Designing a minibinder against a Brachyspira aalborgi ankyrin repeat protein

The surface covered by the binder was a largely helical stretch near the C-terminus of the target, an ankyrin repeat domain-containing protein from Brachyspira aalborgi, together with the loop that follows it. The 94-residue minibinder lay against this mix of aliphatic and charged side chains with its second and third helices.

Target sequence: MSCAMDFREFNTNKGEIIIPNNKEELELMQACKNGDLEKVKSLVEANKYNNNILKKAKSIALSNLRLDVVSYIQKEMAKNDLDKILPKDDHTDLQ

Starting binder: MSEEELEKLFEEFAEELLDVSIEEMMRALEELSKLIVEYTKEEYLELREEGMSKREARRKARELAFFLFKLWDRVRERLVKHRKKKAKEEEESQ

Here is the predicted structure of the unmutated complex.
């Protein structure tokens, strides 16, 4: 096990420590810290992140003053909230 | 409310935020995104009360939400562009 890669935790300016649970979460949180908006968009489009994870990613982006990333994640969280309050189509799978 | 009226409201919202602090701008954008969700929920419920099926009411409410989030994006882009312009002007006027 390599200790040189132990920077997989993220600190917020409120003292919170955020540890990703898998590779996809790590990639998102790294992109947010780095302010790489295009990478963040690509990851969110390719993966399904719930709002618990997106909130953590937003905190990391905000702590690093990546405001365009914060705004993007904020919109995605709202879209996920919209999906939760609109009923899913019960008849999509008619097997 | 018509799409033209919604566009005007979002433009007026942006104009009120051009010169506020970054923190106030970010809070306002977050609140606007929450209002879009609530407005869309109310539209869905109204369509359902009028007898529309779940499938059709969801489709129409989602179309409205997508339109409003496009307006939200336009507001954000305007505010970010304005702040970049102000920062550049201050740097040049040292």
């Amino acid at each position: 096990m390599s200790c040189a890669m132990d920077f997989r935790e993220f600190n917020t300016n409120k003292g919170e420590i955020i540890i990703p649970n898998n590779k996809e979460e790590l990639e998102l949180m790294q992109a947010c810290k780095n302010g790489d908006l295009e990478k963040v968009k690509s990851l969110v489009e390719a993966n399904k992140y719930n709002n618990n994870i997106l909130k953590k990613a937003k905190s990391i982006a905000l702590s690093n003053l990546r405001l365009d990333v914060v705004s993007y994640i904020q919109k995605e969280m709202a879209k996920n909230d919209l999906d939760k309050i609109l009923p899913k189509d019960d008849h999509t799978d008619l097997q | 409310m018509s799409e033209e009226e919604l566009e005007k409201l979002f433009e007026e919202f942006a104009e009120e935020l051009l010169d506020v602090s970054i923190e106030e701008m970010m809070r306002a954008l977050e609140e606007l995104s929450k209002l879009i969700v609530e407005y869309t929920k109310e539209e869905y419920l109204e369509l359902r009360e009028e007898g529309m099926s779940k499938r059709e009411a969801r489709r129409k409410a989602r179309e409205l939400a997508f339109f409003l989030f496009k307006l939200w994006d336009r507001v954000r882009e305007r505010l970010v562009k304005h702040r970049k312009k102000k920062a550049k002007e201050e740097e040049e006027s040292q």

The structures and effects on binding described here came from a prediction model, so they are plausible estimates rather than measurements. Each step made two replacements in the reference, meaning the best binder up to that point, so an outcome belonged to the pair.

Step 1. I22->W with T40->M was strongly disfavored by the calculation. Binder I22 had rested on target L67, and binder T40 on target L82. The variant could not be placed reliably on the target. Both new side chains were larger, so crowding was a plausible cause.

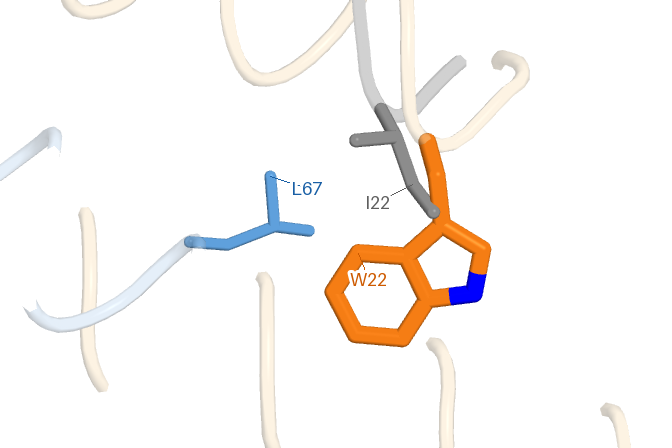
I22->W beside target L67, with the old side chain gray, the new one orange and target residues blue. These views use one predicted model apiece and draw its polar contacts as dashes; the text counts only contacts that most of the models share.

Step 2. L29->T and R62->K came out far behind in the prediction, leaving no trustworthy complex. Binder L29 had only grazed target Q74, while binder R62 had formed a salt bridge with target D83 and lain against L86. Lysine kept the charge, and the old contacts did not explain so large a loss.

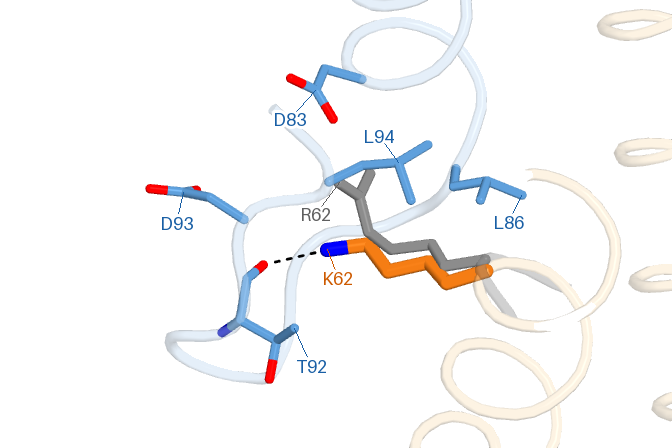
R62->K with target D83 and L86.

Step 3. E30->T with R58->L was predicted to weaken binding greatly. Binder E30 had paired with target K58 and touched Q74; binder R58 had covered target L86 and hydrogen-bonded to the backbone of P87. Neither new side chain could reproduce the charge pair or that hydrogen bond, and the binder's position became uncertain.

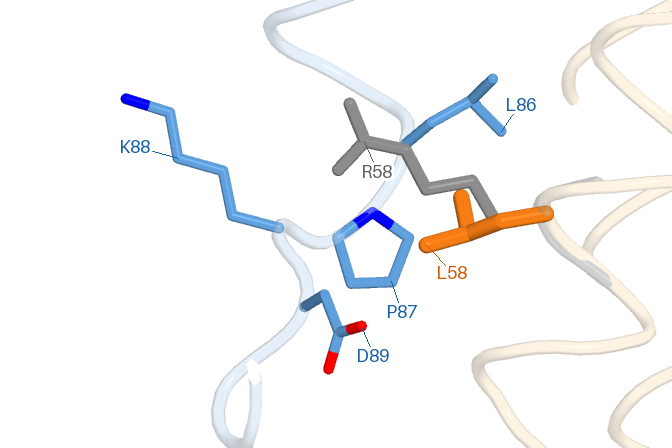
R58->L laid onto the earlier design's pose, near target L86 and P87.

Step 4. The calculation heavily disfavored E30->Q with F69->W, finding no dependable arrangement. Glutamine removed the charge facing target K58. Binder F69 had lain across target K75, A78 and K79, where the larger indole may have been hard to accommodate.

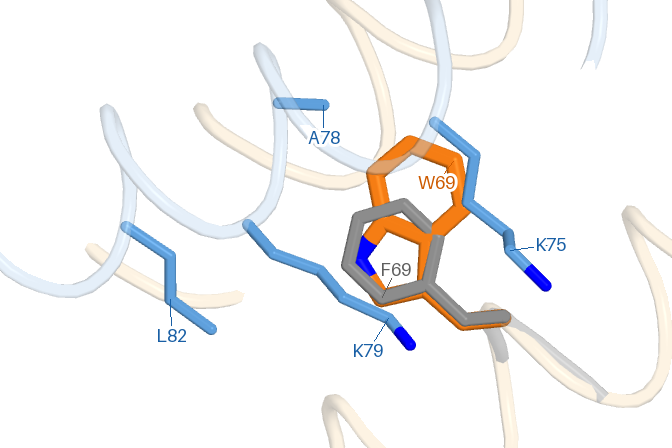
F69->W laid onto the earlier design's pose, against target K75, A78 and K79.

Step 5. V37->L and A65->R fell far behind in the prediction. Binder V37 had nestled among target A78, D81 and L82, and binder A65 had also met L82. No convincing complex emerged, perhaps because both replacements added bulk around the same leucine and one brought a charge.

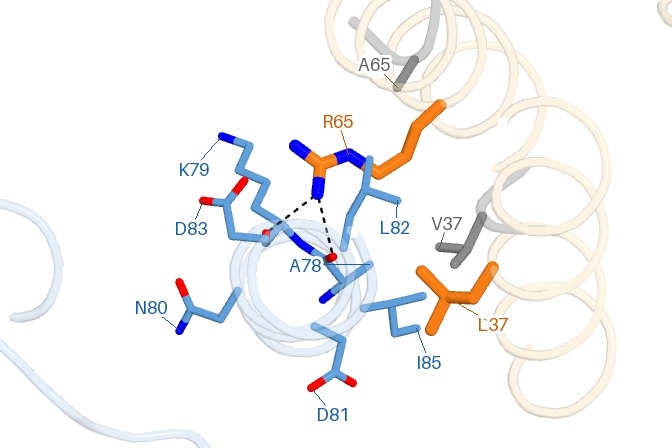
V37->L and A65->R near target A78, D81 and L82.

Step 6. I22->F with D73->R was predicted to weaken binding sharply, and the docking was unreliable. An aromatic ring replaced the isoleucine at target L67. Binder D73 had formed a salt bridge with target K75, so arginine presumably exchanged attraction for repulsion.

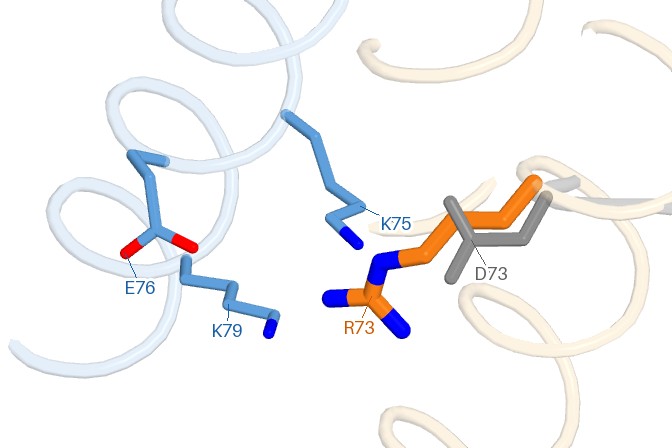
D73->R laid onto the earlier design's pose, near target K75.

Step 7. I22->V with F69->L was favored by the calculation and became the reference. Binder V22 kept the contact with target L67. Binder L69 only brushed target K75, A78, K79 and L82, where phenylalanine had made firmer contact. Both side chains shrank, so the gain may have reflected an easier fit between the helices.

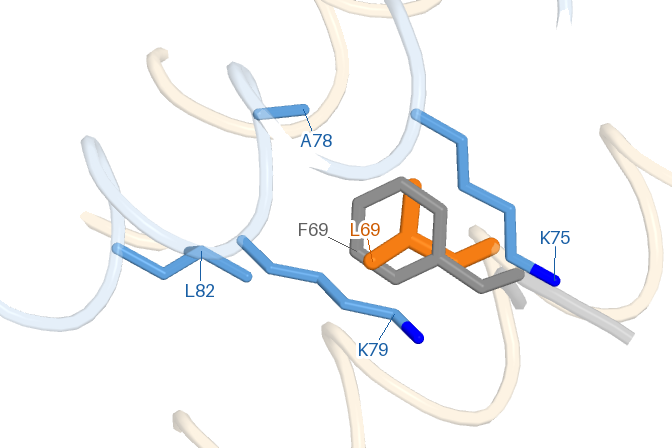
F69->L with target K75, A78, K79 and L82.

Step 8. Y44->F and R83->V came out behind in the prediction. Binder F44 met target L86 as the tyrosine had, and binder V83 reached target L67, whereas the arginine had had no steady partner. Elsewhere, binder D73 lost its salt bridge to target K75, which may have outweighed the new hydrophobic contact.

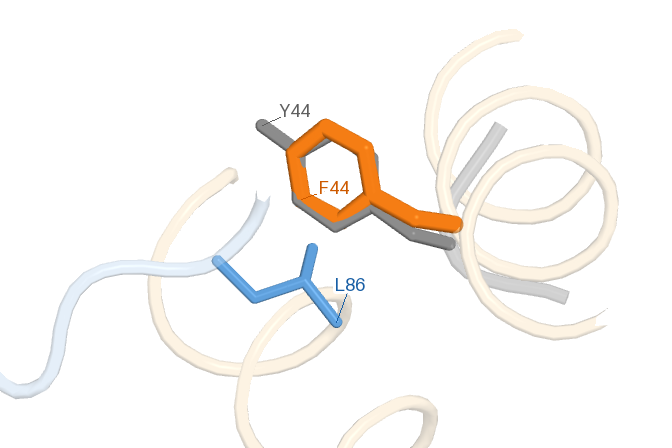
Y44->F beside target L86.

Step 9. E30->I with K70->G was predicted to strengthen binding, and both replacements were carried forward. Binder I30 gave up the salt bridge and instead lay against target K58, V70 and Q74; binder position 70 had no steady contact before or after. Binder V22, M25 and M26 gained contacts with target L65, L67 and L62, respectively, although binder V37 lost target D81. Isoleucine probably suited a site built from a valine and the carbon-rich stems of lysine and glutamine.

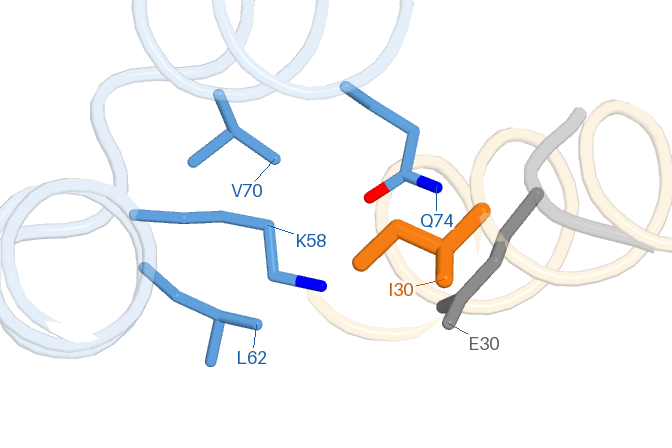
E30->I among target K58, L62, V70 and Q74.

Step 10. I30->Q with D73->Y was strongly disfavored by the calculation. Glutamine put a polar group where binder I30 had covered target V70, and tyrosine removed the negative charge facing target K75. Either could have contributed, but the complex was too uncertain to show new contacts.

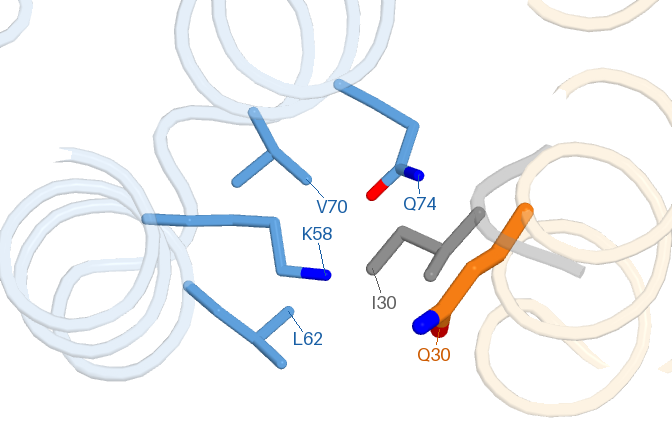
I30->Q with target K58, V70 and Q74.

Step 11. S33->A and W72->F came out ahead in the prediction, giving a new reference. At binder position 33, a hydrogen bond to target Q74 gave way to nonpolar contact with the same residue. Binder F72 retained the tryptophan's partners, target S71 and K75. Binder V37 regained target D81 and binder L69 settled onto target K75, suggesting that less bulk let the helices sit more snugly.

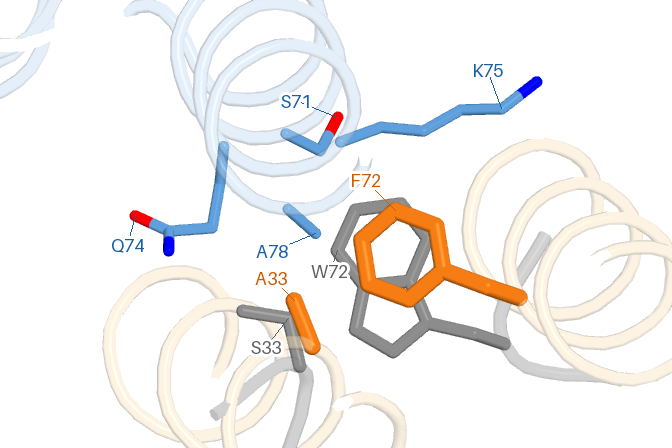
W72->F and S33->A with target S71, Q74 and K75.

Step 12. L29->M with I30->E was predicted to weaken binding substantially. Binder position 29 made only glancing contact in either form. Binder E30 recovered its salt bridge to target K58 but lost the isoleucine's contacts with V70 and Q74, while binder V22, E23 and M26 all left target L65. The charge pair was apparently a poor exchange for that hydrophobic surface.

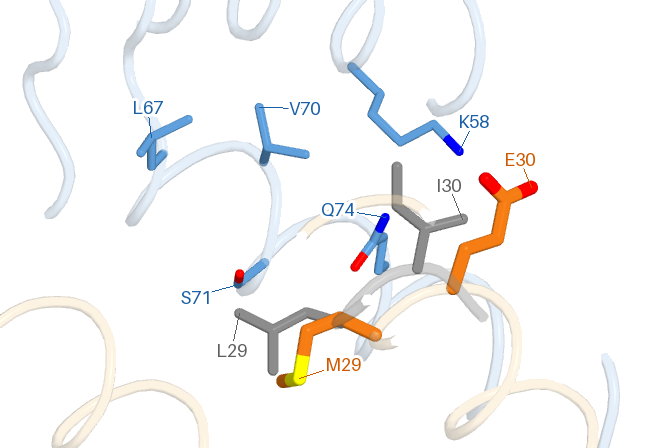
I30->E and L29->M near target K58, V70 and Q74.

Step 13. The calculation disfavored A61->S with L69->Y. Binder S61 kept the alanine's contact with target L86. Binder Y69 extended beyond target K75 to A78 and K79, and hydrogen-bonded to the backbone of A78. However, binder V37, R62 and A65 lost target D81, L86 and L82, respectively, and binder R76 came near the like-charged target K75. The ring may have gained its contacts at its neighbors' expense.

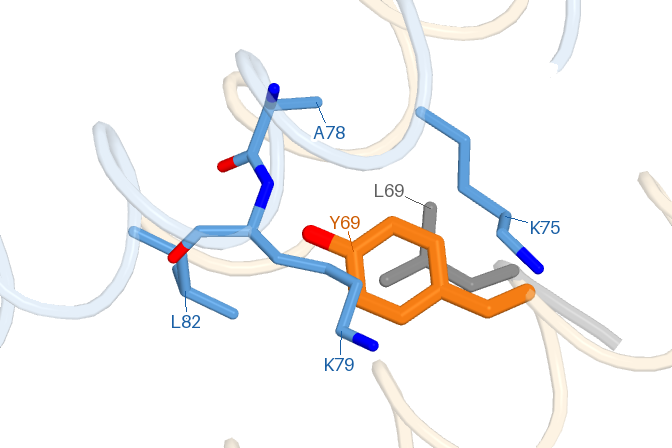
L69->Y against target K75, A78 and K79.

Step 14. I30->E with G70->S came out far behind in the prediction, with no credible placement. Binder G70 had had no steady partner, whereas binder I30 had lain against target K58, V70 and Q74. Together with step 12, this pointed toward the loss of isoleucine, though serine could not be cleared.

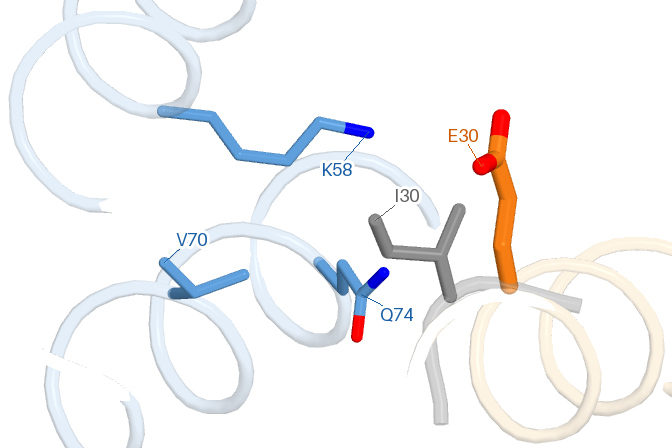
I30->E with target K58, V70 and Q74.

Step 15. A33->S with V80->I left predicted binding about unchanged and was not kept. Binder S33 touched target Q74 and restored the hydrogen bond, while binder I80 met target L67 and D68 as valine had. Binder R76 gained hydrogen bonds to target S71 and the D68 backbone, but binder V22 lost target L65 and binder R62 drew away from target K88. Gains and losses seemed to cancel.

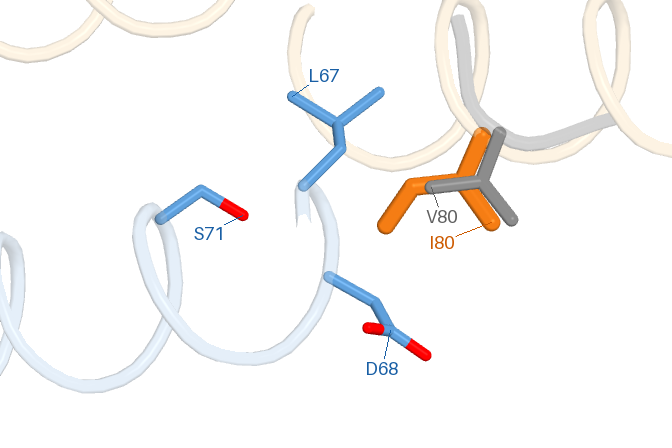
V80->I beside target L67 and D68.

Step 16. V22->M and V37->I were predicted to weaken binding. Binder M22 reached target L67 as well as L65, but binder I37 kept only target A78, losing D81 and L82. As in step 5, a side chain larger than valine may have fitted this site poorly.

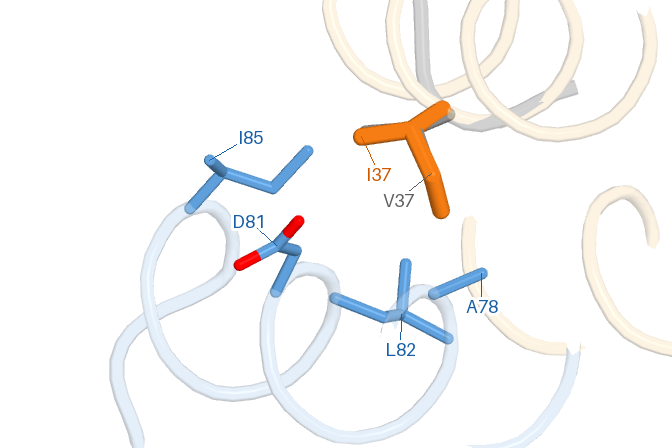
V37->I near target A78, D81 and L82.

Step 17. E23->V with R58->Q came out level in the prediction, so the reference stood. Binder V23 had only a faint contact with target L65, where the glutamate had rested. In the reference, binder R58 lay against target P87 and formed a salt bridge with D90; glutamine met L86 instead. That salt bridge therefore looked dispensable.

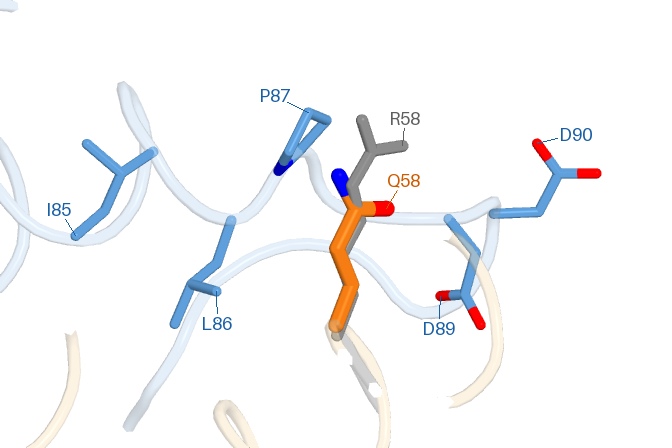
R58->Q with target L86, P87 and D90.

Step 18. R27->M with R62->I made little difference to the calculation and was set aside. Binder position 27 skimmed target L62 either way. Binder I62 just reached target L86, giving up the arginine's salt bridge to D83 and hydrogen bond to the L86 backbone, but also its repulsive approach to K88. That relief, and a new contact between binder I30 and target L62, may have offset the losses, which included binder A65's contact with target L82.

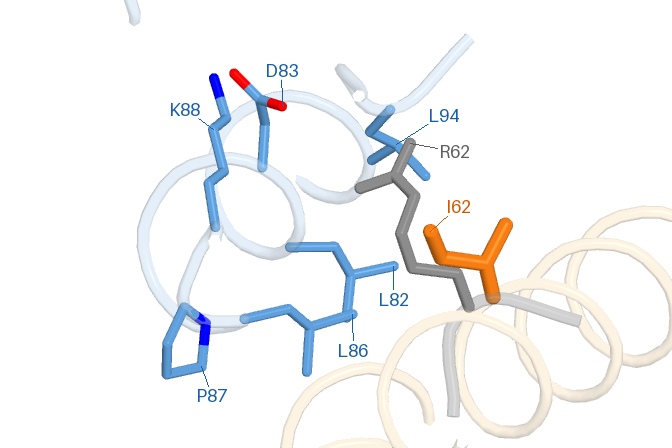
R62->I near target D83, L86 and K88.

Step 19. R58->K with R62->I was heavily disfavored by the calculation. The binder's new K58 lost the salt bridge to target D90, though it touched L86 and P87 and hydrogen-bonded to the P87 backbone. Binder I62 kept only target L86, and binder V22 and A65 lost target L65 and L82. Each arginine had been replaced without net cost in steps 17 and 18, so losing both together may have loosened the hold on the loop.

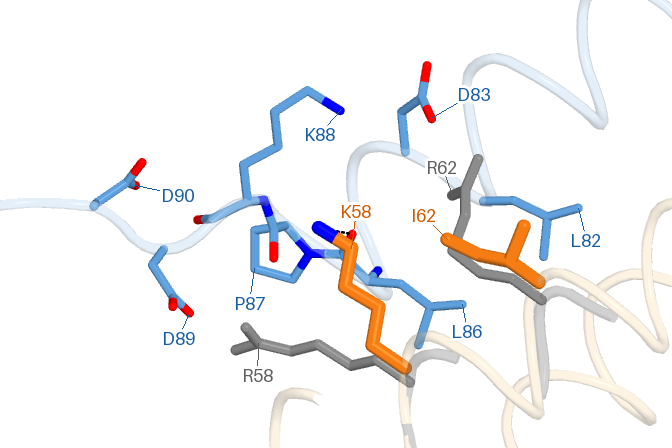
R58->K and R62->I with target D83, L86, P87 and D90.

The best design was the reference from step 11, carrying I22->V, E30->I, S33->A, F69->L, K70->G and W72->F. It came out far ahead of the start in the prediction, with a confidently modelled interface.

Final binder: MSEEELEKLFEEFAEELLDVSVEEMMRALIELAKLIVEYTKEEYLELREEGMSKREARRKARELAFFLLGLFDRVRERLVKHRKKKAKEEEESQ

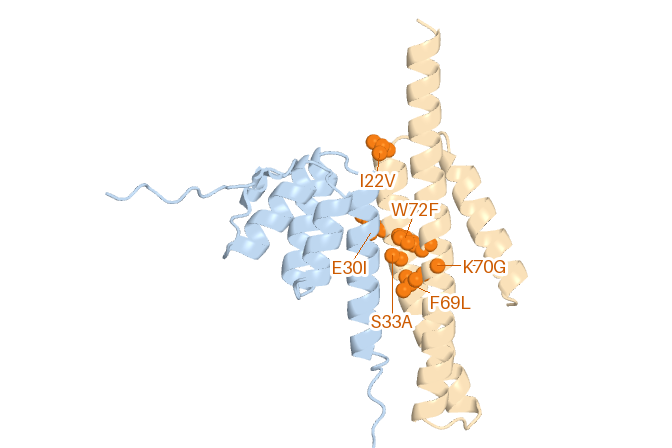
The final complex, with the target pale blue, the binder pale orange and side chains that differ from the start as orange spheres.

The predictions favored compact, mostly nonpolar side chains along the target's helical surface, although no replacement was tested alone. On the binder's second helix, that meant V22, M25 and M26 over the patch formed by target L62, L65 and L67, I30 against target K58, V70 and Q74, a small residue at 33, and V37 beside target A78 and L82. On the third helix, it meant A65 at target L82, L69 at target K75, F72 at target S71 and K75, and valine or isoleucine at 80 against target L67 and D68.

Among charges, the calculation favored keeping binder D73 opposite target K75 and at least one arginine at binder positions 58 and 62, facing target D90 and D83, with binder Y44 and A61 covering target L86 nearby. The changes to avoid, on these predictions, were larger side chains at binder positions 22, 37 and 65, an aromatic ring at 69, and a polar residue at 30, even one able to form a salt bridge.